User: An isoleucine in a helix of Hylemonella elongation factor GreAB offers its backbone to a nanobody for a hydrogen bond. I want to understand the site around it.

The target sequence is: MSVRHQDELLLTESNYARLSQLKDGALLELLDAADVVPDAQAPDDLVTMRGQVRVRHETSGQEQTLTMCWPEDVKPEEGRISVLSPIGTALLGRRAGAWVALRLPGGQSQRLRIEALL

The starting nanobody is: QVQLVESGGGLVQPGGSLRLSCAASGFTIGELEMYWVRQAPGKGPEWLSHMSGGVGITKYTDSVKGRFTISRDNAKNTLYLQMNSLKPDDTAVYYCVASVGIPFGPKYWGQGTQVTVSS

This is the structural model for those sequences.
Amino acid sequence: MSVRHQDELLLTESNYARLSQLKDGALLELLDAADVVPDAQAPDDLVTMRGQVRVRHETSGQEQTLTMCWPEDVKPEEGRISVLSPIGTALLGRRAGAWVALRLPGGQSQRLRIEALL
Amino acid sequence: QVQLVESGGGLVQPGGSLRLSCAASGFTIGELEMYWVRQAPGKGPEWLSHMSGGVGITKYTDSVKGRFTISRDNAKNTLYLQMNSLKPDDTAVYYCVASVGIPFGPKYWGQGTQVTVSS
């Protein structure tokens, strides 16, 4: 079964603006590739900087709930994922039902399905 | 594979300074989130400082803010922690940690370097 919106990459105007202010080269491809929508028109299944995201690991089937944060709000003991992290940049702008790939050190990769926004 | 090797620890008097190094191999520094963590005897780990991938946005816990500075040298593939105004309470083993985004995925730890602050 093909996944609707699998290749779609959307950013809200507010998220786009703030990401642009970080001036991070790792975000350049994201910012160039994304379609930008007004905040009020964002689909309700879009991963943004609000709320939590439940993902499922392809190989193990294990689920994990993740909270995104802006870089200045990182607090590892509270388990929030920086938007600048490899996992944060892989999830942002994707929609529920999409598969994302995460490159690990050593050339390995891991696939995750976005199961739900919470 | 991924290795992180800390160095630069030692014995120092209160008020002194040390610079810790964390030599990285198996990945390019700047690709991962980087952290300094310390563990004092009988205490749980304390996450002191963070440097993001990319441009390297930094953050510090309150106990070290203003005294410690995280930095990196991309050409040497090395992360640093400059520690100034050291106090006996800073006595701990200091670890360098890399990840794709805590709490997600694997965390890569160095072996640690001992810092002892005493008269």
């Amino acid at each position: 079964m093909s996944v609707r919106h699998q290749d779609e990459l959307l950013l809200t105007e507010s998220n786009y603006a703030r990401l642009s202010q970080l001036k991070d080269g790792a975000l350049l491809e994201l910012l160039d590739a994304a379609d930008v929508v007004p905040d009020a028109q964002a689909p309700d299944d879009l991963v943004t900087m609000r709320g939590q995201v439940r993902v499922r690991h392809e190989t193990s089937g294990q689920e994990q709930t993740l909270t995104m944060c802006w870089p200045e709000d990182v607090k590892p003991e509270e388990g929030r994922i920086s938007v600048l992290s490899p996992i944060g940049t892989a999830l942002l702008g994707r929609r529920a039902g999409a598969w994302v790939a995460l490159r690990l050190p050593g050339g390995q990769s891991q696939r995750l399905r976005i199961e739900a926004l919470l | 594979q991924v290795q992180l090797v800390e160095s630069g620890g030692g014995l120092v008097q209160p008020g002194g300074s040390l610079r810790l190094s964390c030599a990285a191999s198996g990945f390019t520094i700047g690709e991962l989130e980087m952290y300094w963590v310390r563990q004092a005897p009988g205490k749980g780990p304390e996450w002191l400082s963070h440097m993001s991938g990319g441009v390297g946005i930094t953050k510090y816990t309150d106990s070290v803010k203003g005294r410690f500075t995280i930095s990196r040298d991309n050409a040497k593939n090395t992360l640093y922690l400059q520690m100034n105004s050291l106090k006996p309470d800073d006595t701990a083993v200091y670890y360098c940690v890399a990840s794709v985004g805590i709490p997600f995925g694997p965390k890569y730890w160095g072996q640690g370097t001992q810092v002892t602050v005493s008269s």

Model: Every structure and outcome here is a computed prediction, not a measurement. Numbering runs sequentially along each chain, with no antibody scheme. That isoleucine, target I87, pairs with the backbone of binder V100 in CDR3. Nearby, binder F104 covers a hydrophobic patch that includes target L66, I87 and L102, while CDR2 lies against target P71, V74 and L84.

User: What do S52T in CDR2 and I102L in CDR3 do?

Model: The pair ranks higher and becomes the running best. Binder residue 52 shifts from target L84 to P71. Binder residue 102 leaves target P76 for the hydrophobic patch, and binder F104 gains a backbone hydrogen bond to target Q64, though binder W47 and K59 lose some packing. Burying the leucine plausibly helps, but this round isolates neither mutation.

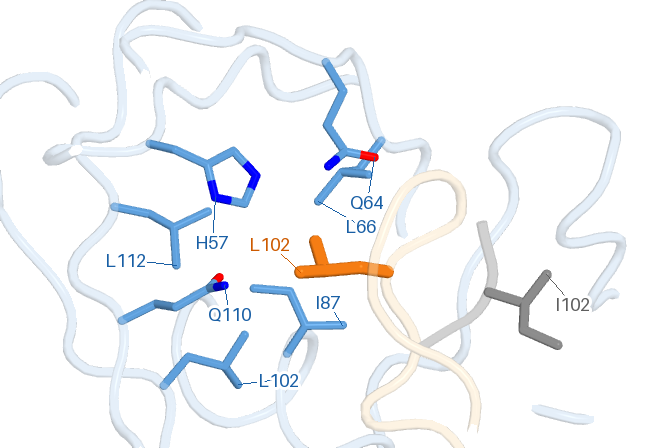
I102L near target L66, I87 and L102, with the old binder laid onto the new pose, the old side chain gray, the new orange and target residues blue. Only one of the repeated predictions is pictured each time, with dashes for its possible hydrogen bonds; only those that persist from model to model count as bonds in the text.

User: And I57V in CDR2?

Model: It comes out ahead and is kept. The shorter side chain still meets target P71 and adds E72, so it may fit more closely against that loop.

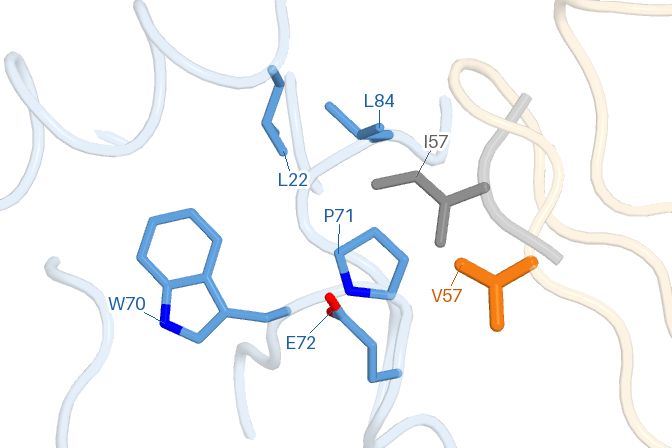
I57V beside target P71 and E72.

User: How about H50L in CDR2 with V100W?

Model: That ranks far lower and is dropped. Binder H50 rests on target V74 and P76, and V100 on target P86, L102 and L104, but the variant cannot be placed reliably. Tryptophan may be too bulky, although losing the histidine could also matter.

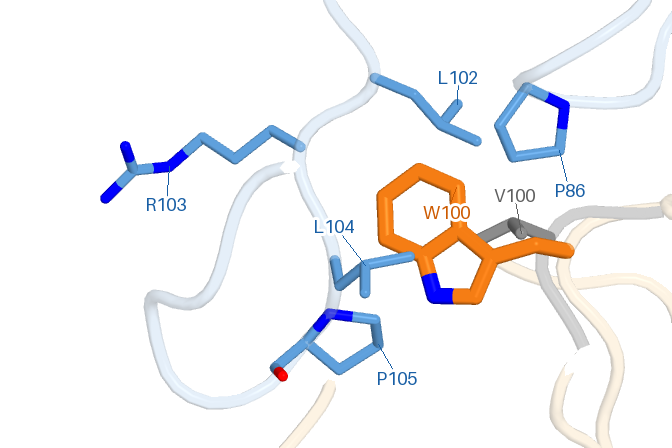
V100W with target P86, L102 and L104.

User: What if the binder takes L102R?

Model: It falls far behind, with no dependable binding pose, so leucine stays. The likely problem is a charged side chain where leucine meets the nonpolar target L66, I87 and L102.

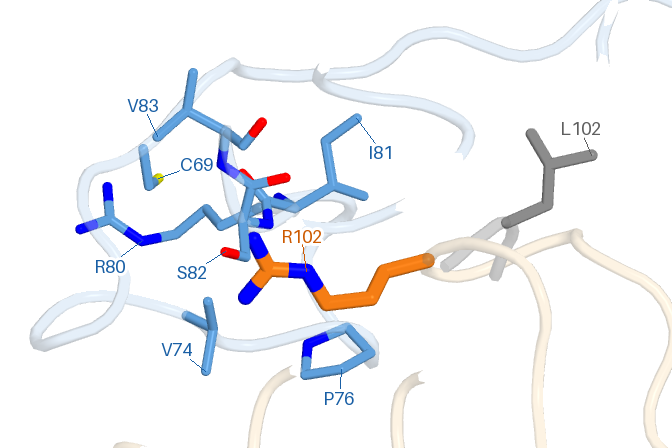
L102R laid onto the earlier design's pose, near target V74, P76 and I81.

User: What does F104G do in CDR3?

Model: It ranks about level and is not adopted. Glycine gives up the packing and hydrogen bond with target Q64, and some CDR2 contacts go, but the backbone of binder P103 bonds to Q64 instead. The ring appears dispensable in this design.

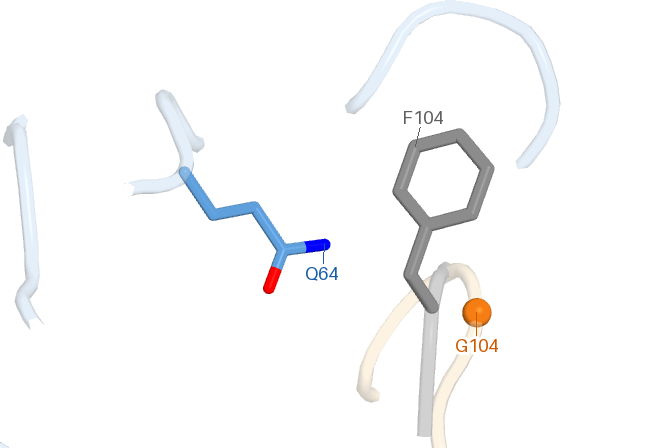
F104G beside target Q64.

User: And F104L?

Model: The prediction is roughly a tie, so phenylalanine remains. Leucine keeps both the packing and the backbone bond to target Q64, neither of which seems to need a ring, while a few contacts elsewhere lapse.

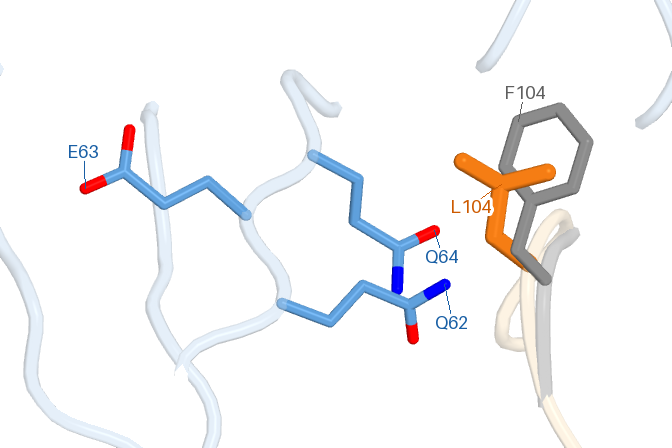
F104L with target Q62, E63 and Q64.

User: What about G53A in CDR2?

Model: This ranks higher and is the new running best. Glycine only grazes target L84, alanine grazes L84 and S85, and binder V55 loses its backbone bond to target D24. These contacts don't explain the gain; alanine may steady the loop by limiting its flexibility.

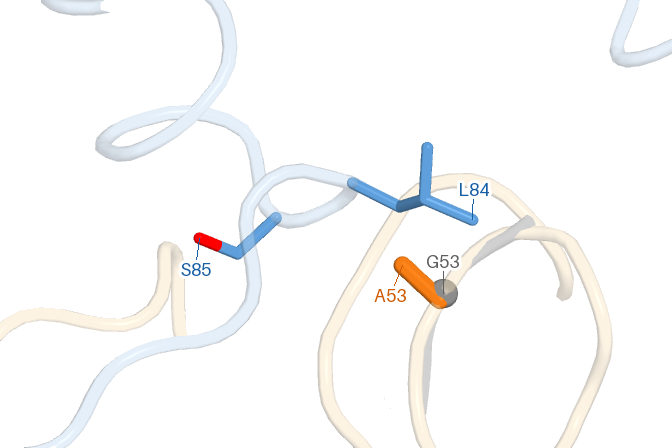
G53A near target L84 and S85.

User: How does V57K fare?

Model: It comes out behind, so valine is retained. Lysine still lies against target P71, and hydrogen bonds even appear from binder V55 to target D24 and from binder K59 to target V74. The contacts leave the drop unexplained, though a short side chain may suit this spot better.

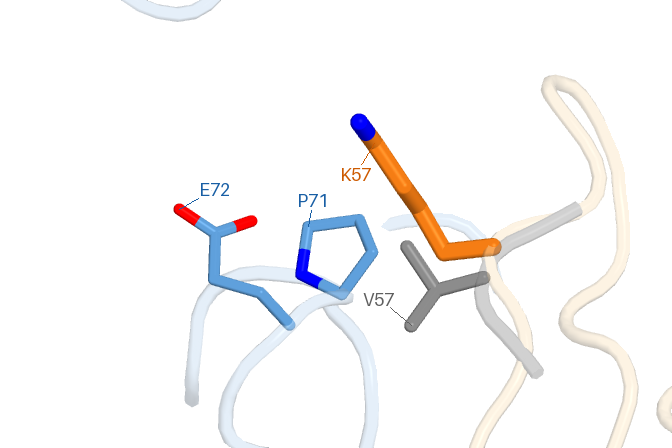
V57K beside target P71 and E72.

User: What does F104L do now that A53 is in place?

Model: Again the ranking hardly moves, and the running best stands. The contacts with target Q64 survive, while binder P106 slips off target L104.

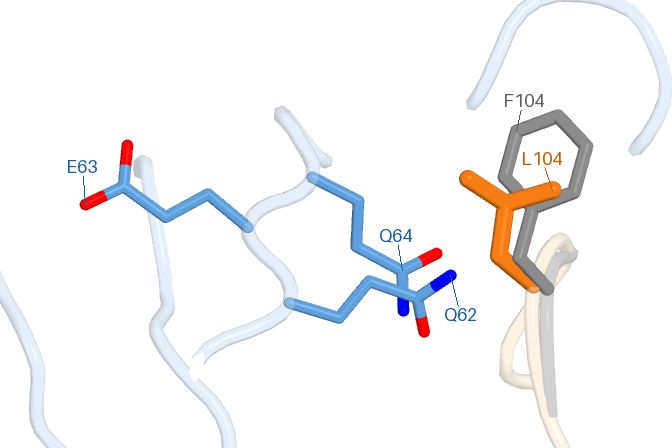
F104L near target Q62, E63 and Q64.

User: And V55T in CDR2?

Model: It finishes about even and is not carried forward. Valine touches target P71 and L84, whereas the similarly shaped but more polar threonine keeps only L84. That P71 contact seems to matter little.

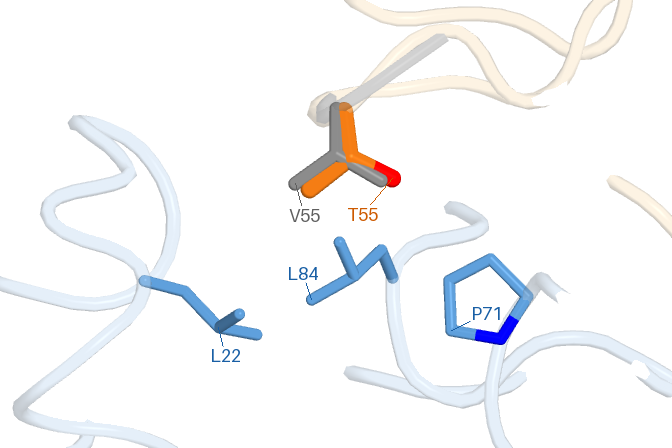
V55T with target L22, P71 and L84.

User: What happens with F27E in CDR1 plus G101I in CDR3?

Model: Together they rank far lower and are discarded. Binder F27 leans on target P105, and G101 skims target I81, S85 and I87; the variant has no trustworthy placement. Either a charge against the proline or crowding at the glycine's position could be responsible.

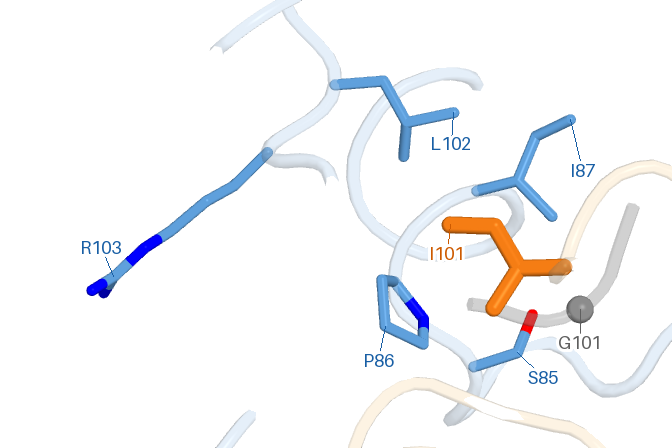
G101I near target S85, P86 and I87.

User: How about V57E with V100S?

Model: This round comes out behind, and neither mutation is kept. Glutamate holds target P71 and adds the like-charged E72. Serine preserves the backbone bond to target I87 but loses target L104, and binder L32 and P106 also shed contacts. Thinner hydrophobic packing or charge repulsion could account for it.

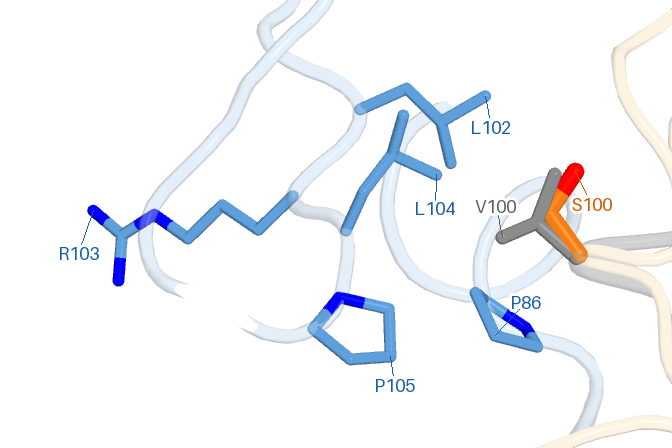
V100S with target P86, L102 and L104.

User: And G54L with V57T, both in CDR2?

Model: They rank about the same as the running best, which stays. Where glycine brushes target D24 and L84, leucine packs against A26, L27 and L84. Threonine keeps valine's contact with target P71, and binder L32 loses target P86. The added packing brings no net predicted gain.

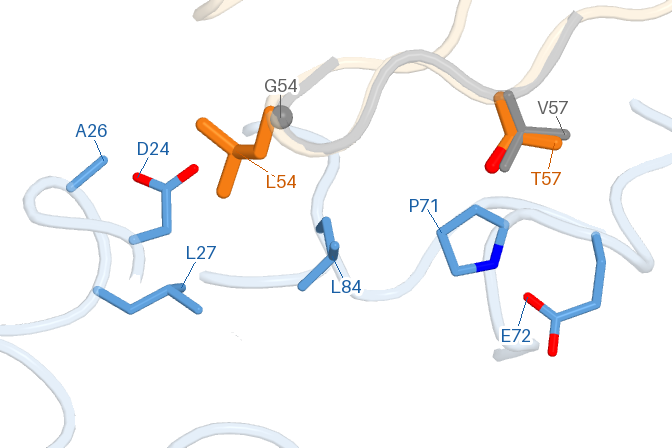
G54L and V57T with target A26, L27, P71 and L84.

User: What do G26R and Y35I do in CDR1?

Model: The variant lands far behind and is set aside. Arginine, like glycine, only skirts target P105 and G106. Isoleucine loses tyrosine's faint touch on target P76, and binder V100 loses target L104. Such small contact changes don't account for so large a fall.

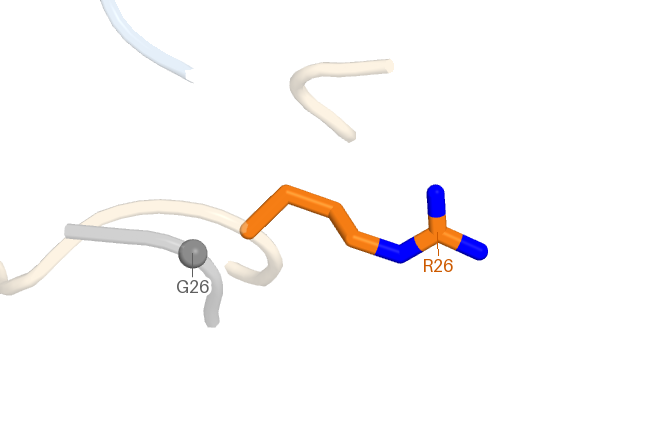
G26R, with no target residue close enough to be drawn.

User: What about L102I on the binder?

Model: It ranks far lower, so leucine stays. Isoleucine leaves target L66, I87 and L102 and scarcely reaches P76 and I81, while binder F104 loses its bond to target Q64. This reversal isolates the leucine's value. The two are similarly hydrophobic, so shape probably decides it: isoleucine branches closer to the backbone.

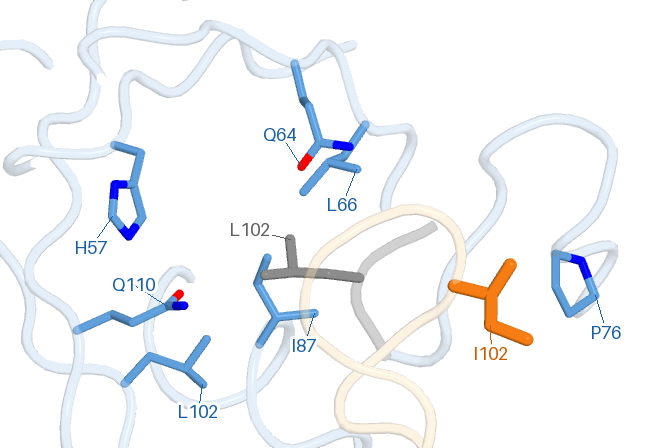
L102I with target L66, P76, I87 and L102.

User: And G54D with P103T in CDR3?

Model: That pair comes out far behind and is rejected. Aspartate presses against the like-charged target D24. Threonine trades proline's packing on target L66 and I81 for hydrogen bonds to Q64 and G79, and binder V100 and L102 each lose some packing. Repulsion and a disturbed CDR3 are both plausible causes.

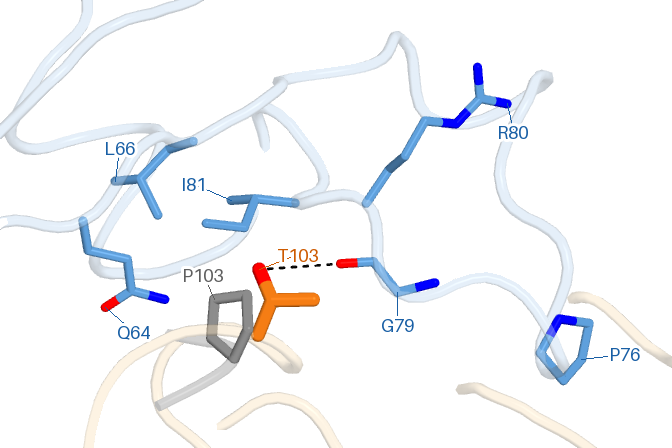
P103T with target Q64, L66, G79 and I81.

User: What about K59E in CDR2 with L102P?

Model: These rank far lower and are not kept. Binder K59 bonds to the backbone of target E72 and touches V74, and binder L102 covers the hydrophobic patch, but no credible complex emerges once they change. Proline could distort CDR3, and glutamate would sit near an acidic loop; their effects can't be separated.

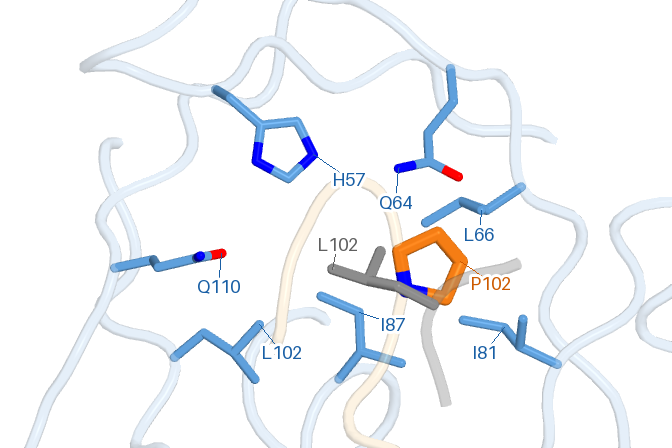
L102P laid onto the earlier design's pose, near target L66, I87 and L102.

User: Which design is best overall?

Model: The one carrying S52T, G53A, I57V and I102L ranks far higher than the start, with a confidently predicted interface.

Its sequence is: QVQLVESGGGLVQPGGSLRLSCAASGFTIGELEMYWVRQAPGKGPEWLSHMTAGVGVTKYTDSVKGRFTISRDNAKNTLYLQMNSLKPDDTAVYYCVASVGLPFGPKYWGQGTQVTVSS

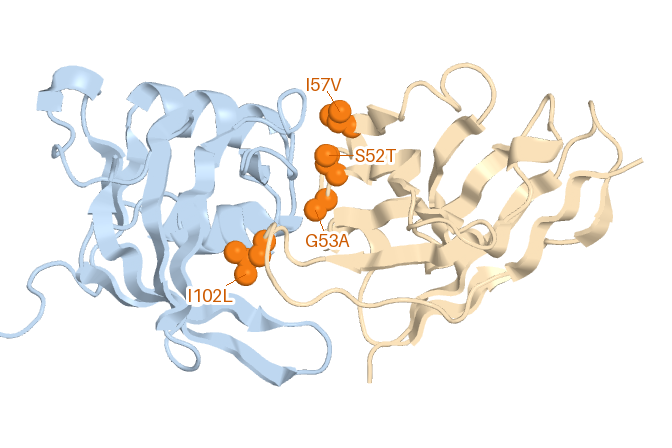
The whole final complex, with the target pale blue, the binder pale orange and side chains that differ from the start as orange spheres.

User: So what does this target want from a binder?

Model: The predictions favor a closely fitted hydrophobic CDR3. The clearest requirement is leucine at binder position 102, against target L66, I87 and L102; isoleucine and arginine both rank far lower. Beside it, binder V100 supplies packing and the backbone bond to target I87, and binder P103 covers target L66 and I81. Binder F27, L32 and Y108 gather around target P105.

In CDR2, the predictions prefer alanine at 53 and a compact valine at 57 against target P71, with binder H50 and K59 along the same target loop. Binder position 104 tolerates leucine or glycine, and 55 tolerates threonine.

They disfavor lysine at binder 57. Less certainly, because the evidence comes from paired mutations, they also argue against bulk at binder 100 or 101, polar replacements at 100 or 103, and acidic side chains near target D24 or E72.